The target is the phosphocarrier protein HPr from Actinomycetota.

Target sequence: MISKNMVVQAGVGLHARPAAEFSQIAAAAPCEVLVGRIGGAQVKANSPLRLLTLKIKQGEEITVSLNTDDNALAQSLFEKLSTALVDK

Starting nanobody, numbered sequentially along the chain: EVQLVESGGGVVQPGGSLRLSCAASGSTIRNAYLAWYRQAPGKQRELVALIAPDGESYSADSVKGRFTISRVNAKDTVYLQMNSLRPEDTALYYCYMFRIRRGEGYDYWGQGTLVTVSS

The predicted pose of the binder on its target:
């Protein structure tokens, strides 16, 4: 399990387009992706509805956890996932 | 027992409209997150639209501007208004509900309603 903290910079927070895109990337990933508040319980990120339940606002930090030991895969996934968290 | 029952599917010409309904029994939808998914033959199930308890909603890019999700909590029903239908919208449409109770999440799926868009 490889984890990284990320800031949700998108104006709407982890809602709407950011939630849909993040969950789409997570659903396509070759490993399970979990998301939660710092130190909080995590939810499966492959559903945008689960992400909405976290109620993450702009500027808040999340922990993203990848169920893999592959550091190269993890870095690639973290980069892709972070693109959903910014305004486009 | 919580059940989701979809209705309103059918055969329609390109450019036509349909309204899908999903009635929940055994649970109120008041505090639930609702979505419509669809699955075409040979494809993965994909998100079409979602709606939160507060009414926040989202539609996938492929249906944006054509499909509208809505909810009527008093009827425990969620709807999908589908306008300007295209052949590529042909799929089995599923209602999905996600609810948290006492800190635990519960997923519910309907059986699906078939939408066919053809000449």

All structures and effects on binding described here are predicted by a model, not measured in a laboratory.

Trial 1 makes the replacements Y33V/Y58D in the starting nanobody. Y33, in CDR1, rests against target L49, L52 and T53, while Y58, in CDR2, lies on target A16, R17 and A20. The pair is disfavored by the calculation, and the starting sequence remains the working design. No reliable binding pose emerges. Removing both aromatic rings probably costs packing on two patches of the target, although their contributions cannot be separated here.

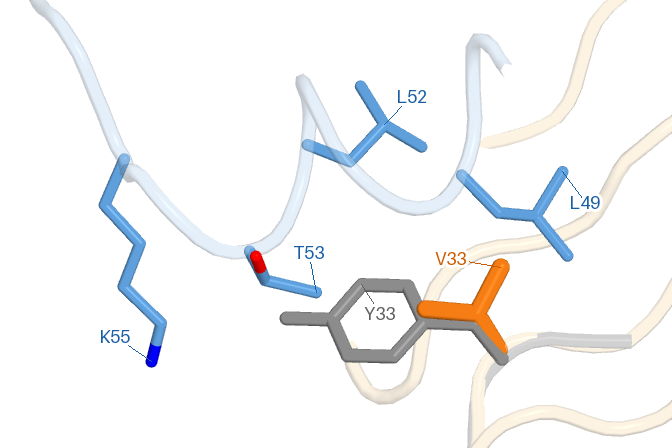
Y33V beside target L49, L52, T53 and K55, with the old side chain in gray, the new one in orange and target residues in blue. Dashes in these pictures mark polar contacts in a single prediction; the text goes by what most predictions agree on, which may be fewer bonds.

Trial 2 tests Y33T alone, replacing the ring that covers target L49, L52 and T53. The calculation disfavors it and cannot place the nanobody with confidence. Threonine keeps a hydroxyl group, but its short, branched side chain is probably unable to span this stretch of target helix.

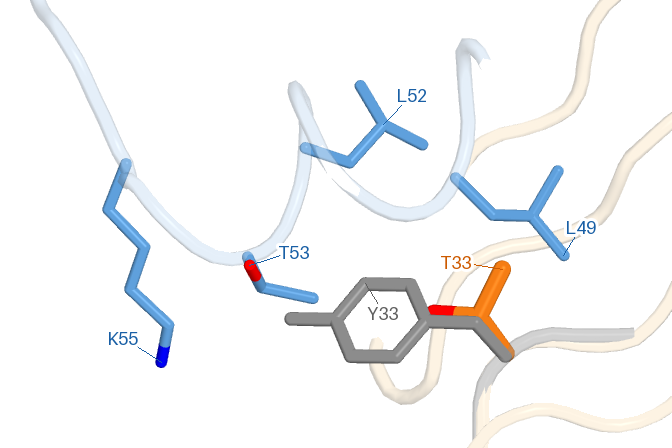
Y33T with target L49, L52, T53 and K55.

Trial 3 introduces D107Q in CDR3, where the aspartate forms a salt bridge with target R50. This replacement is strongly disfavored, and the model no longer settles on a pose. Glutamine can form hydrogen bonds but is neutral and longer, which suggests that a well-positioned negative charge opposite the arginine is important.

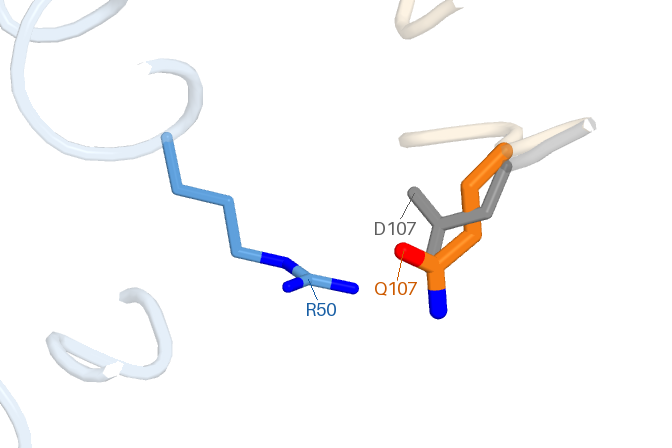
D107Q with target R50.

Trial 4 combines Y33K/A52F/D107S. In the working design, Y33 covers target L49, L52 and T53, binder A52 in CDR2 grazes target L52, and D107 pairs with target R50. The calculation strongly disfavors the combination and gives no dependable complex. Plausible causes include a charge beside the target leucines, crowding by phenylalanine and loss of the salt bridge, but none is isolated.

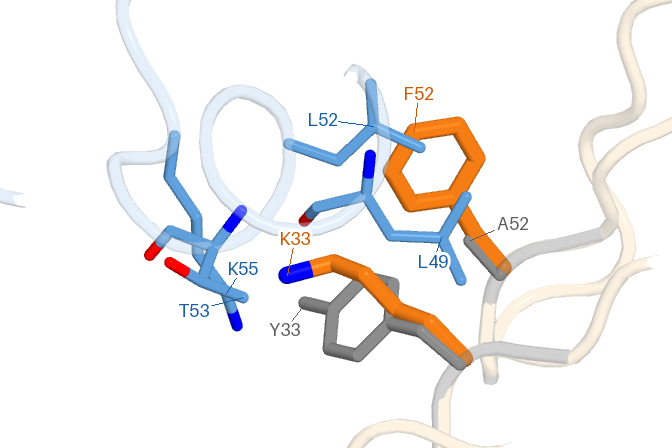
Y33K and A52F with target L49, L52, T53 and K55.

In trial 5, Y33W/E56V changes the tyrosine over target L49, L52 and T53 together with a CDR2 glutamate that lies against target H15 and hydrogen-bonds to it. The variant is strongly disfavored, and its placement is uncertain. Tryptophan may be too bulky for the tyrosine's site, and the valine side chain cannot form the hydrogen bond; either or both could be responsible.

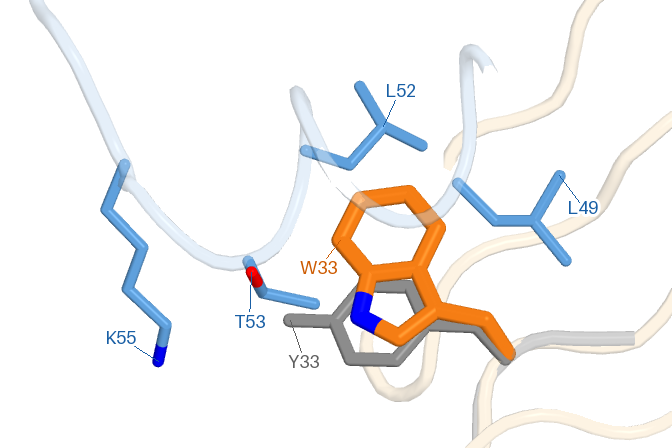
Y33W with target L49, L52, T53 and K55.

Trial 6 alters CDR3 with I100Q/D107I. I100 sits against target T53, and D107 is the charged partner of target R50. The calculation strongly disfavors this pair, leaving no trustworthy contacts to examine. Loss of the salt bridge would be consistent with trial 3, while the effect of a polar residue at position 100 remains unresolved.

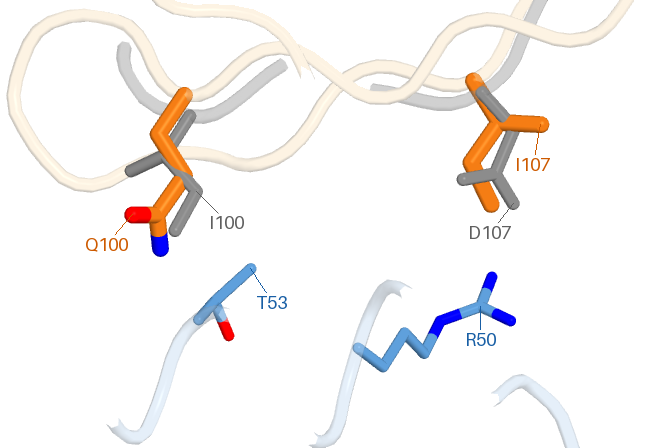
I100Q and D107I with target R50 and T53.

Trial 7 applies E56M/F98L. E56 hydrogen-bonds to target H15, and F98, in CDR3, contacts target L49, R50 and T53. The pair is favored by the calculation, and both replacements enter the working design. M56 only brushes H15, while L98 keeps the contacts with L49 and R50 but no longer reaches T53. These reduced contacts do not explain the gain. Leucine may fit more easily against the helix, though neither replacement is isolated here.

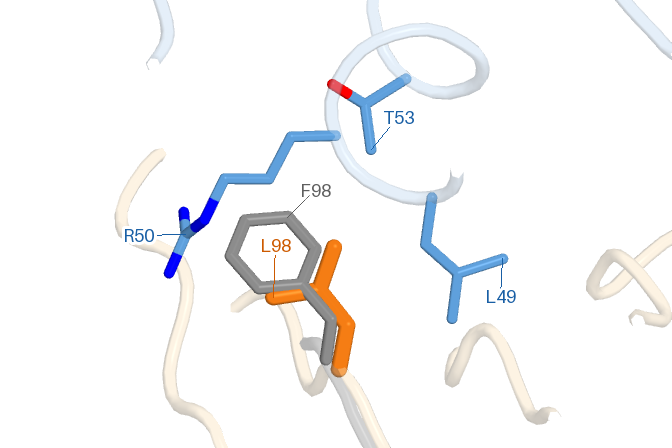
F98L with target L49, R50 and T53.

Trial 8 makes Y33V alone in the new working design, where the tyrosine still meets target L49, L52 and T53. It is strongly disfavored, with no well-defined pose. Since valine is nonpolar, hydrophobicity alone appears insufficient at this position; the reach and flat face of the ring probably matter.

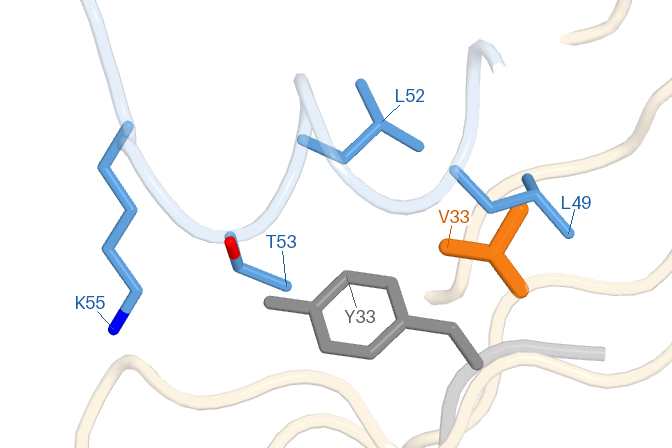
Y33V with target L49, L52, T53 and K55.

Trial 9 turns to CDR2 with L50G, replacing a binder leucine that nestles against target L49 and L52. The calculation strongly disfavors glycine and finds no convincing arrangement of the two proteins. Removing the side chain probably leaves a gap beside the target leucines and may also loosen the binder's backbone.

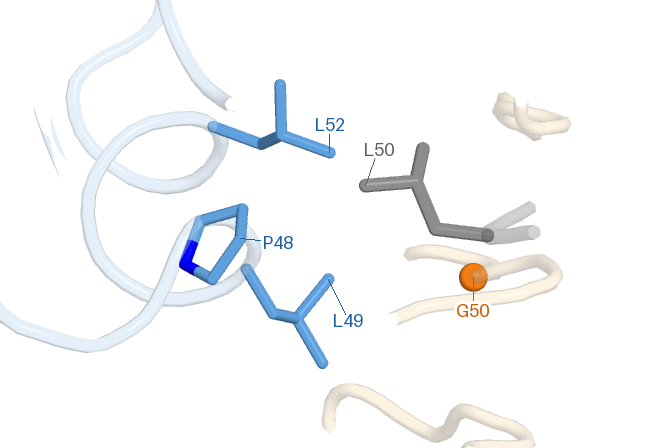
L50G with target P48, L49 and L52.

Trial 10 tests L50A/Y106F. Binder L50 contacts target L49 and L52, whereas Y106, in CDR3, has only marginal contact with target R50. This variant is also strongly disfavored and lacks a reliable pose. Alanine may leave much the same gap as glycine, although an effect of losing the Y106 hydroxyl cannot be excluded.

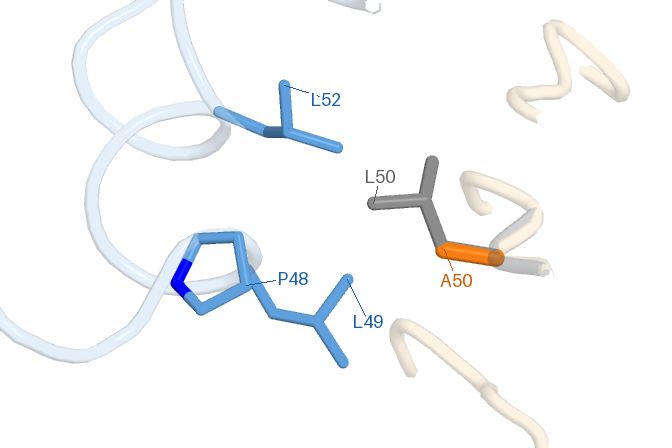
L50A with target P48, L49 and L52.

Trial 11 combines L50Y/S57T/G105S. Binder L50 lies against target L49 and L52, S57 in CDR2 makes no persistent target contact, and G105 in CDR3 hydrogen-bonds through its backbone to target R50. The calculation favors the set, which is carried forward. Y50 retains both leucine contacts and also reaches target A16, packing against it and hydrogen-bonding to its backbone. S105 hydrogen-bonds to R50, and T57 still has no consistent partner. Tyrosine plausibly helps by engaging both the helix and the neighboring loop of the target, but this trial alone cannot assign the gain.

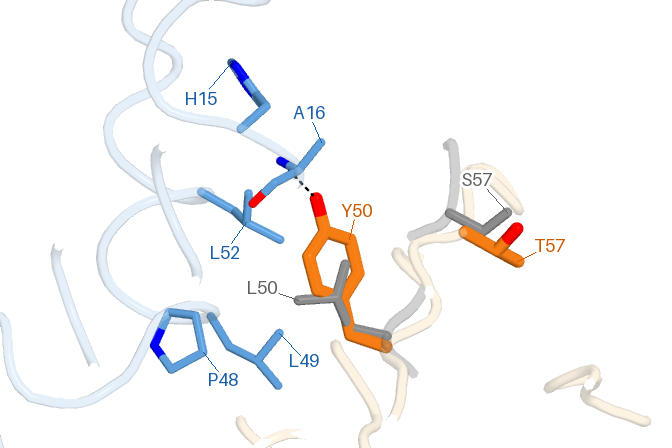
L50Y and S57T with target H15, A16, P48, L49 and L52.

Trial 12 makes M56E, returning to the starting residue at a position where methionine now has no stable contact with the target. Glutamate is favored and joins the working design. It again lies against target H15 and hydrogen-bonds to it, and a carboxylate is probably a better partner for the polar imidazole ring. This suggests that F98L supplies the benefit in trial 7, although the surrounding sequence differs between the two trials.

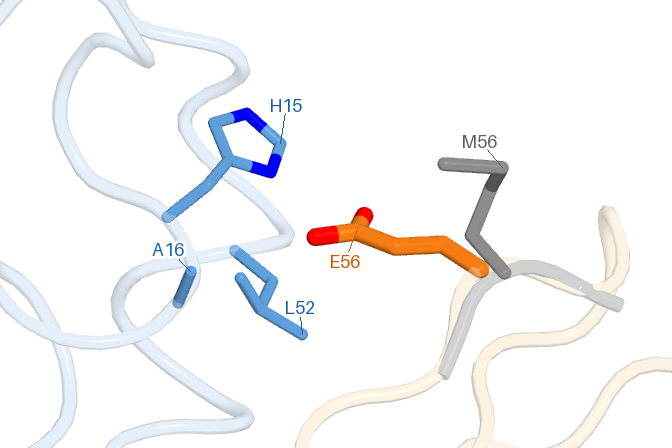
M56E with target H15, A16 and L52.

Trial 13 introduces Y96S at the base of CDR3, where the tyrosine contacts target L49. The calculation favors serine, and it is retained. S96 makes only a glancing contact with L49, but the binder's framework residue Y37 now meets target P48. Removing the large ring may let the target settle closer to the framework, so a side chain that makes contact is not necessarily helping.

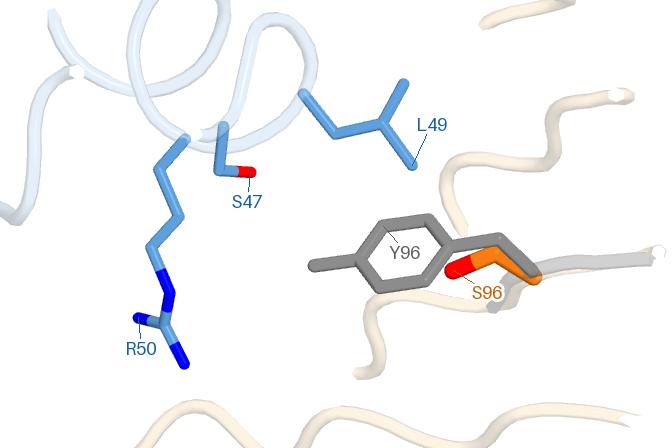
Y96S with target S47, L49 and R50.

Trial 14 makes Y50L, returning to the starting residue where tyrosine contacts target A16, L49 and L52 and hydrogen-bonds to the A16 backbone. The replacement is strongly disfavored, so Y50 stays. Leucine touches target P48, L49 and L52 but loses both interactions with A16, and the contact between binder Y37 and target P48 disappears. This single change shows that Y50 matters in the working design, probably because its length and hydroxyl secure the target loop.

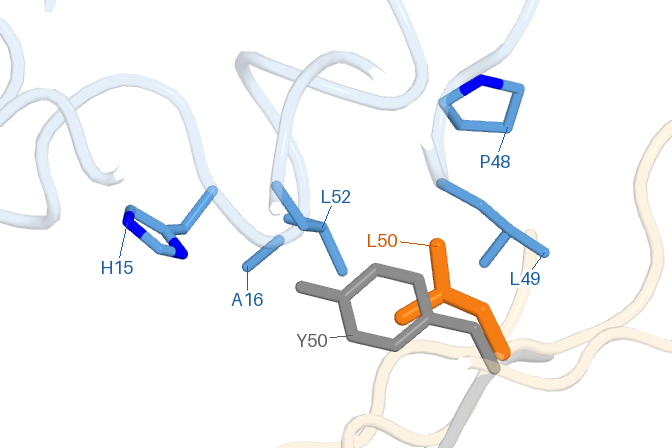
Y50L with target H15, A16, P48, L49 and L52.

Trial 15 tests Y33D at the CDR1 position facing target L49, L52 and T53. The calculation strongly disfavors aspartate, and the binding geometry becomes uncertain. A short, charged side chain would give up the ring's packing and be costly to bury against leucines.

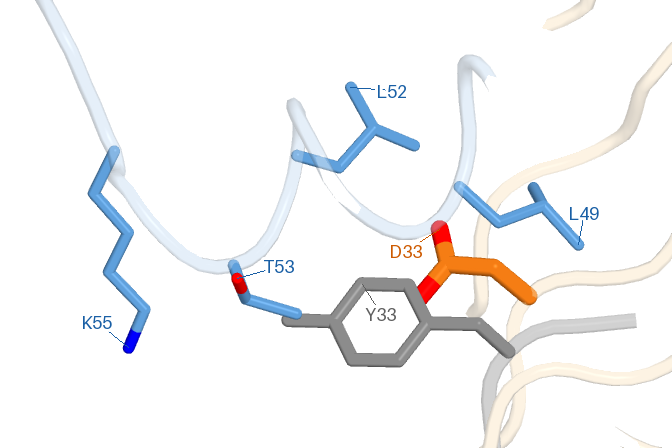
Y33D with target L49, L52, T53 and K55.

In trial 16, Y58I replaces the CDR2 ring that lies across target A16, R17 and A20. Isoleucine is strongly disfavored, with no credible pose. A flat ring probably suits the shallow surface formed by two alanines and the arginine side chain better than a branched aliphatic group does.

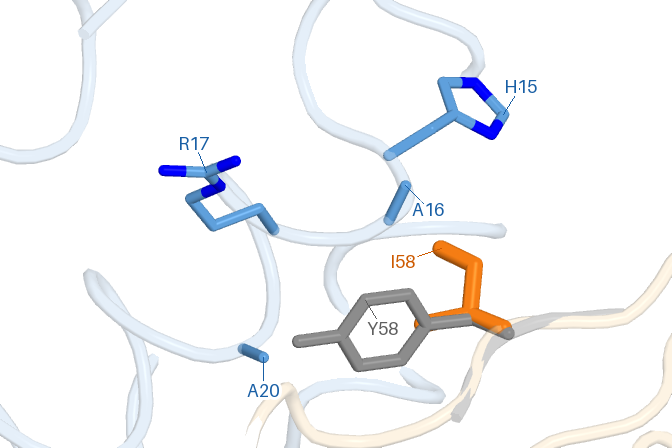
Y58I with target H15, A16, R17 and A20.

Trial 17 applies Y58D/L98W. Y58 covers target A16, R17 and A20, and L98 sits against target L49 and R50. The calculation strongly disfavors the pair and leaves the complex unresolved. Loss of the ring at position 58 would agree with trial 16, despite the nearby arginine that might attract aspartate. Tryptophan could also crowd the helix, but its share is unknown.

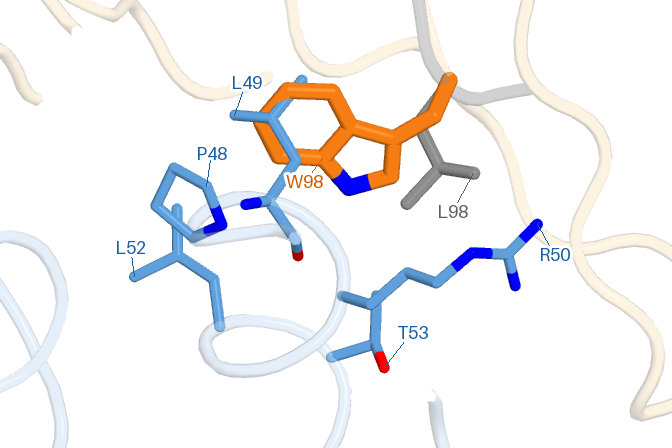
L98W with target P48, L49, R50, L52 and T53.

Trial 18 introduces S105E in CDR3, where serine hydrogen-bonds to target R50. The calculation is essentially indifferent, and the working design keeps serine. E105 lies against R50, forms a salt bridge with it and hydrogen-bonds to target T53. These added contacts bring no clear advantage, perhaps because D107 already pairs with the arginine, or because desolvating and ordering a glutamate offsets the gain.

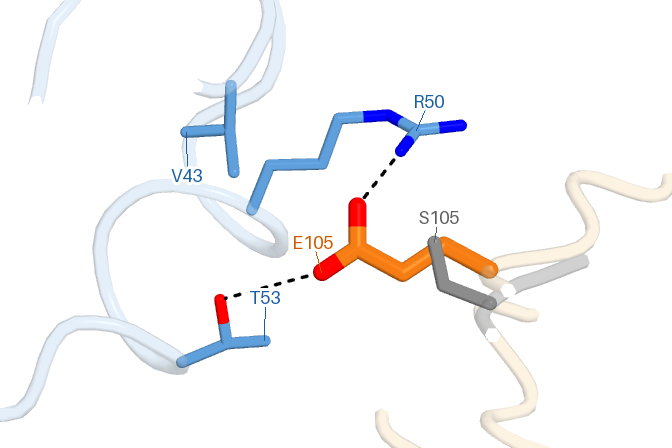
S105E with target V43, R50 and T53.

The best design overall is the working design reached in trial 13, which carries L50Y/S57T/Y96S/F98L/G105S relative to the start. The calculation strongly favors it over the starting nanobody and predicts its interface with confidence.

Final sequence: EVQLVESGGGVVQPGGSLRLSCAASGSTIRNAYLAWYRQAPGKQRELVAYIAPDGETYSADSVKGRFTISRVNAKDTVYLQMNSLRPEDTALYYCSMLRIRRGESYDYWGQGTLVTVSS

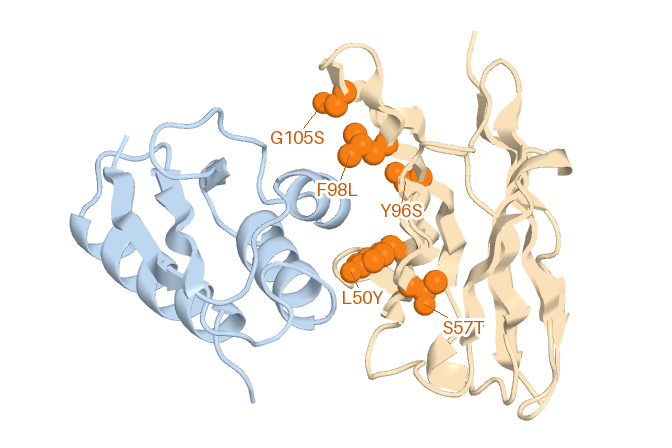
The final complex, with the target in pale blue, the binder in pale orange and side chains that differ from the start as orange spheres.

Against this target, the predictions favor a binder that covers the largely nonpolar helical patch of P48, L49, L52 and T53 with side chains of the right size. Tyrosine is preferred at binder positions 33 and 50, where the rings meet the target leucines and Y50 also hydrogen-bonds to the backbone of target A16. Binder A35, Y37, L47, L98 and I100 complete this surface, and a small serine is preferred to tyrosine at position 96. On the neighboring patch, the predictions favor a tyrosine at binder position 58 over target A16, R17 and A20, and a glutamate at position 56 to hydrogen-bond with target H15. Target R50 is best served by the negative charge of binder D107, accompanied by a hydrogen bond from S105; a second acid there adds no evident benefit. S57T and G105S are never tested alone, so their individual value is uncertain.

The predictions argue against short or charged residues at binder position 33, smaller side chains at position 50, loss of the ring at position 58 and neutral residues at position 107. Added bulk at positions 33, 52 and 98 is also suspect, although it appears only in combination with other replacements.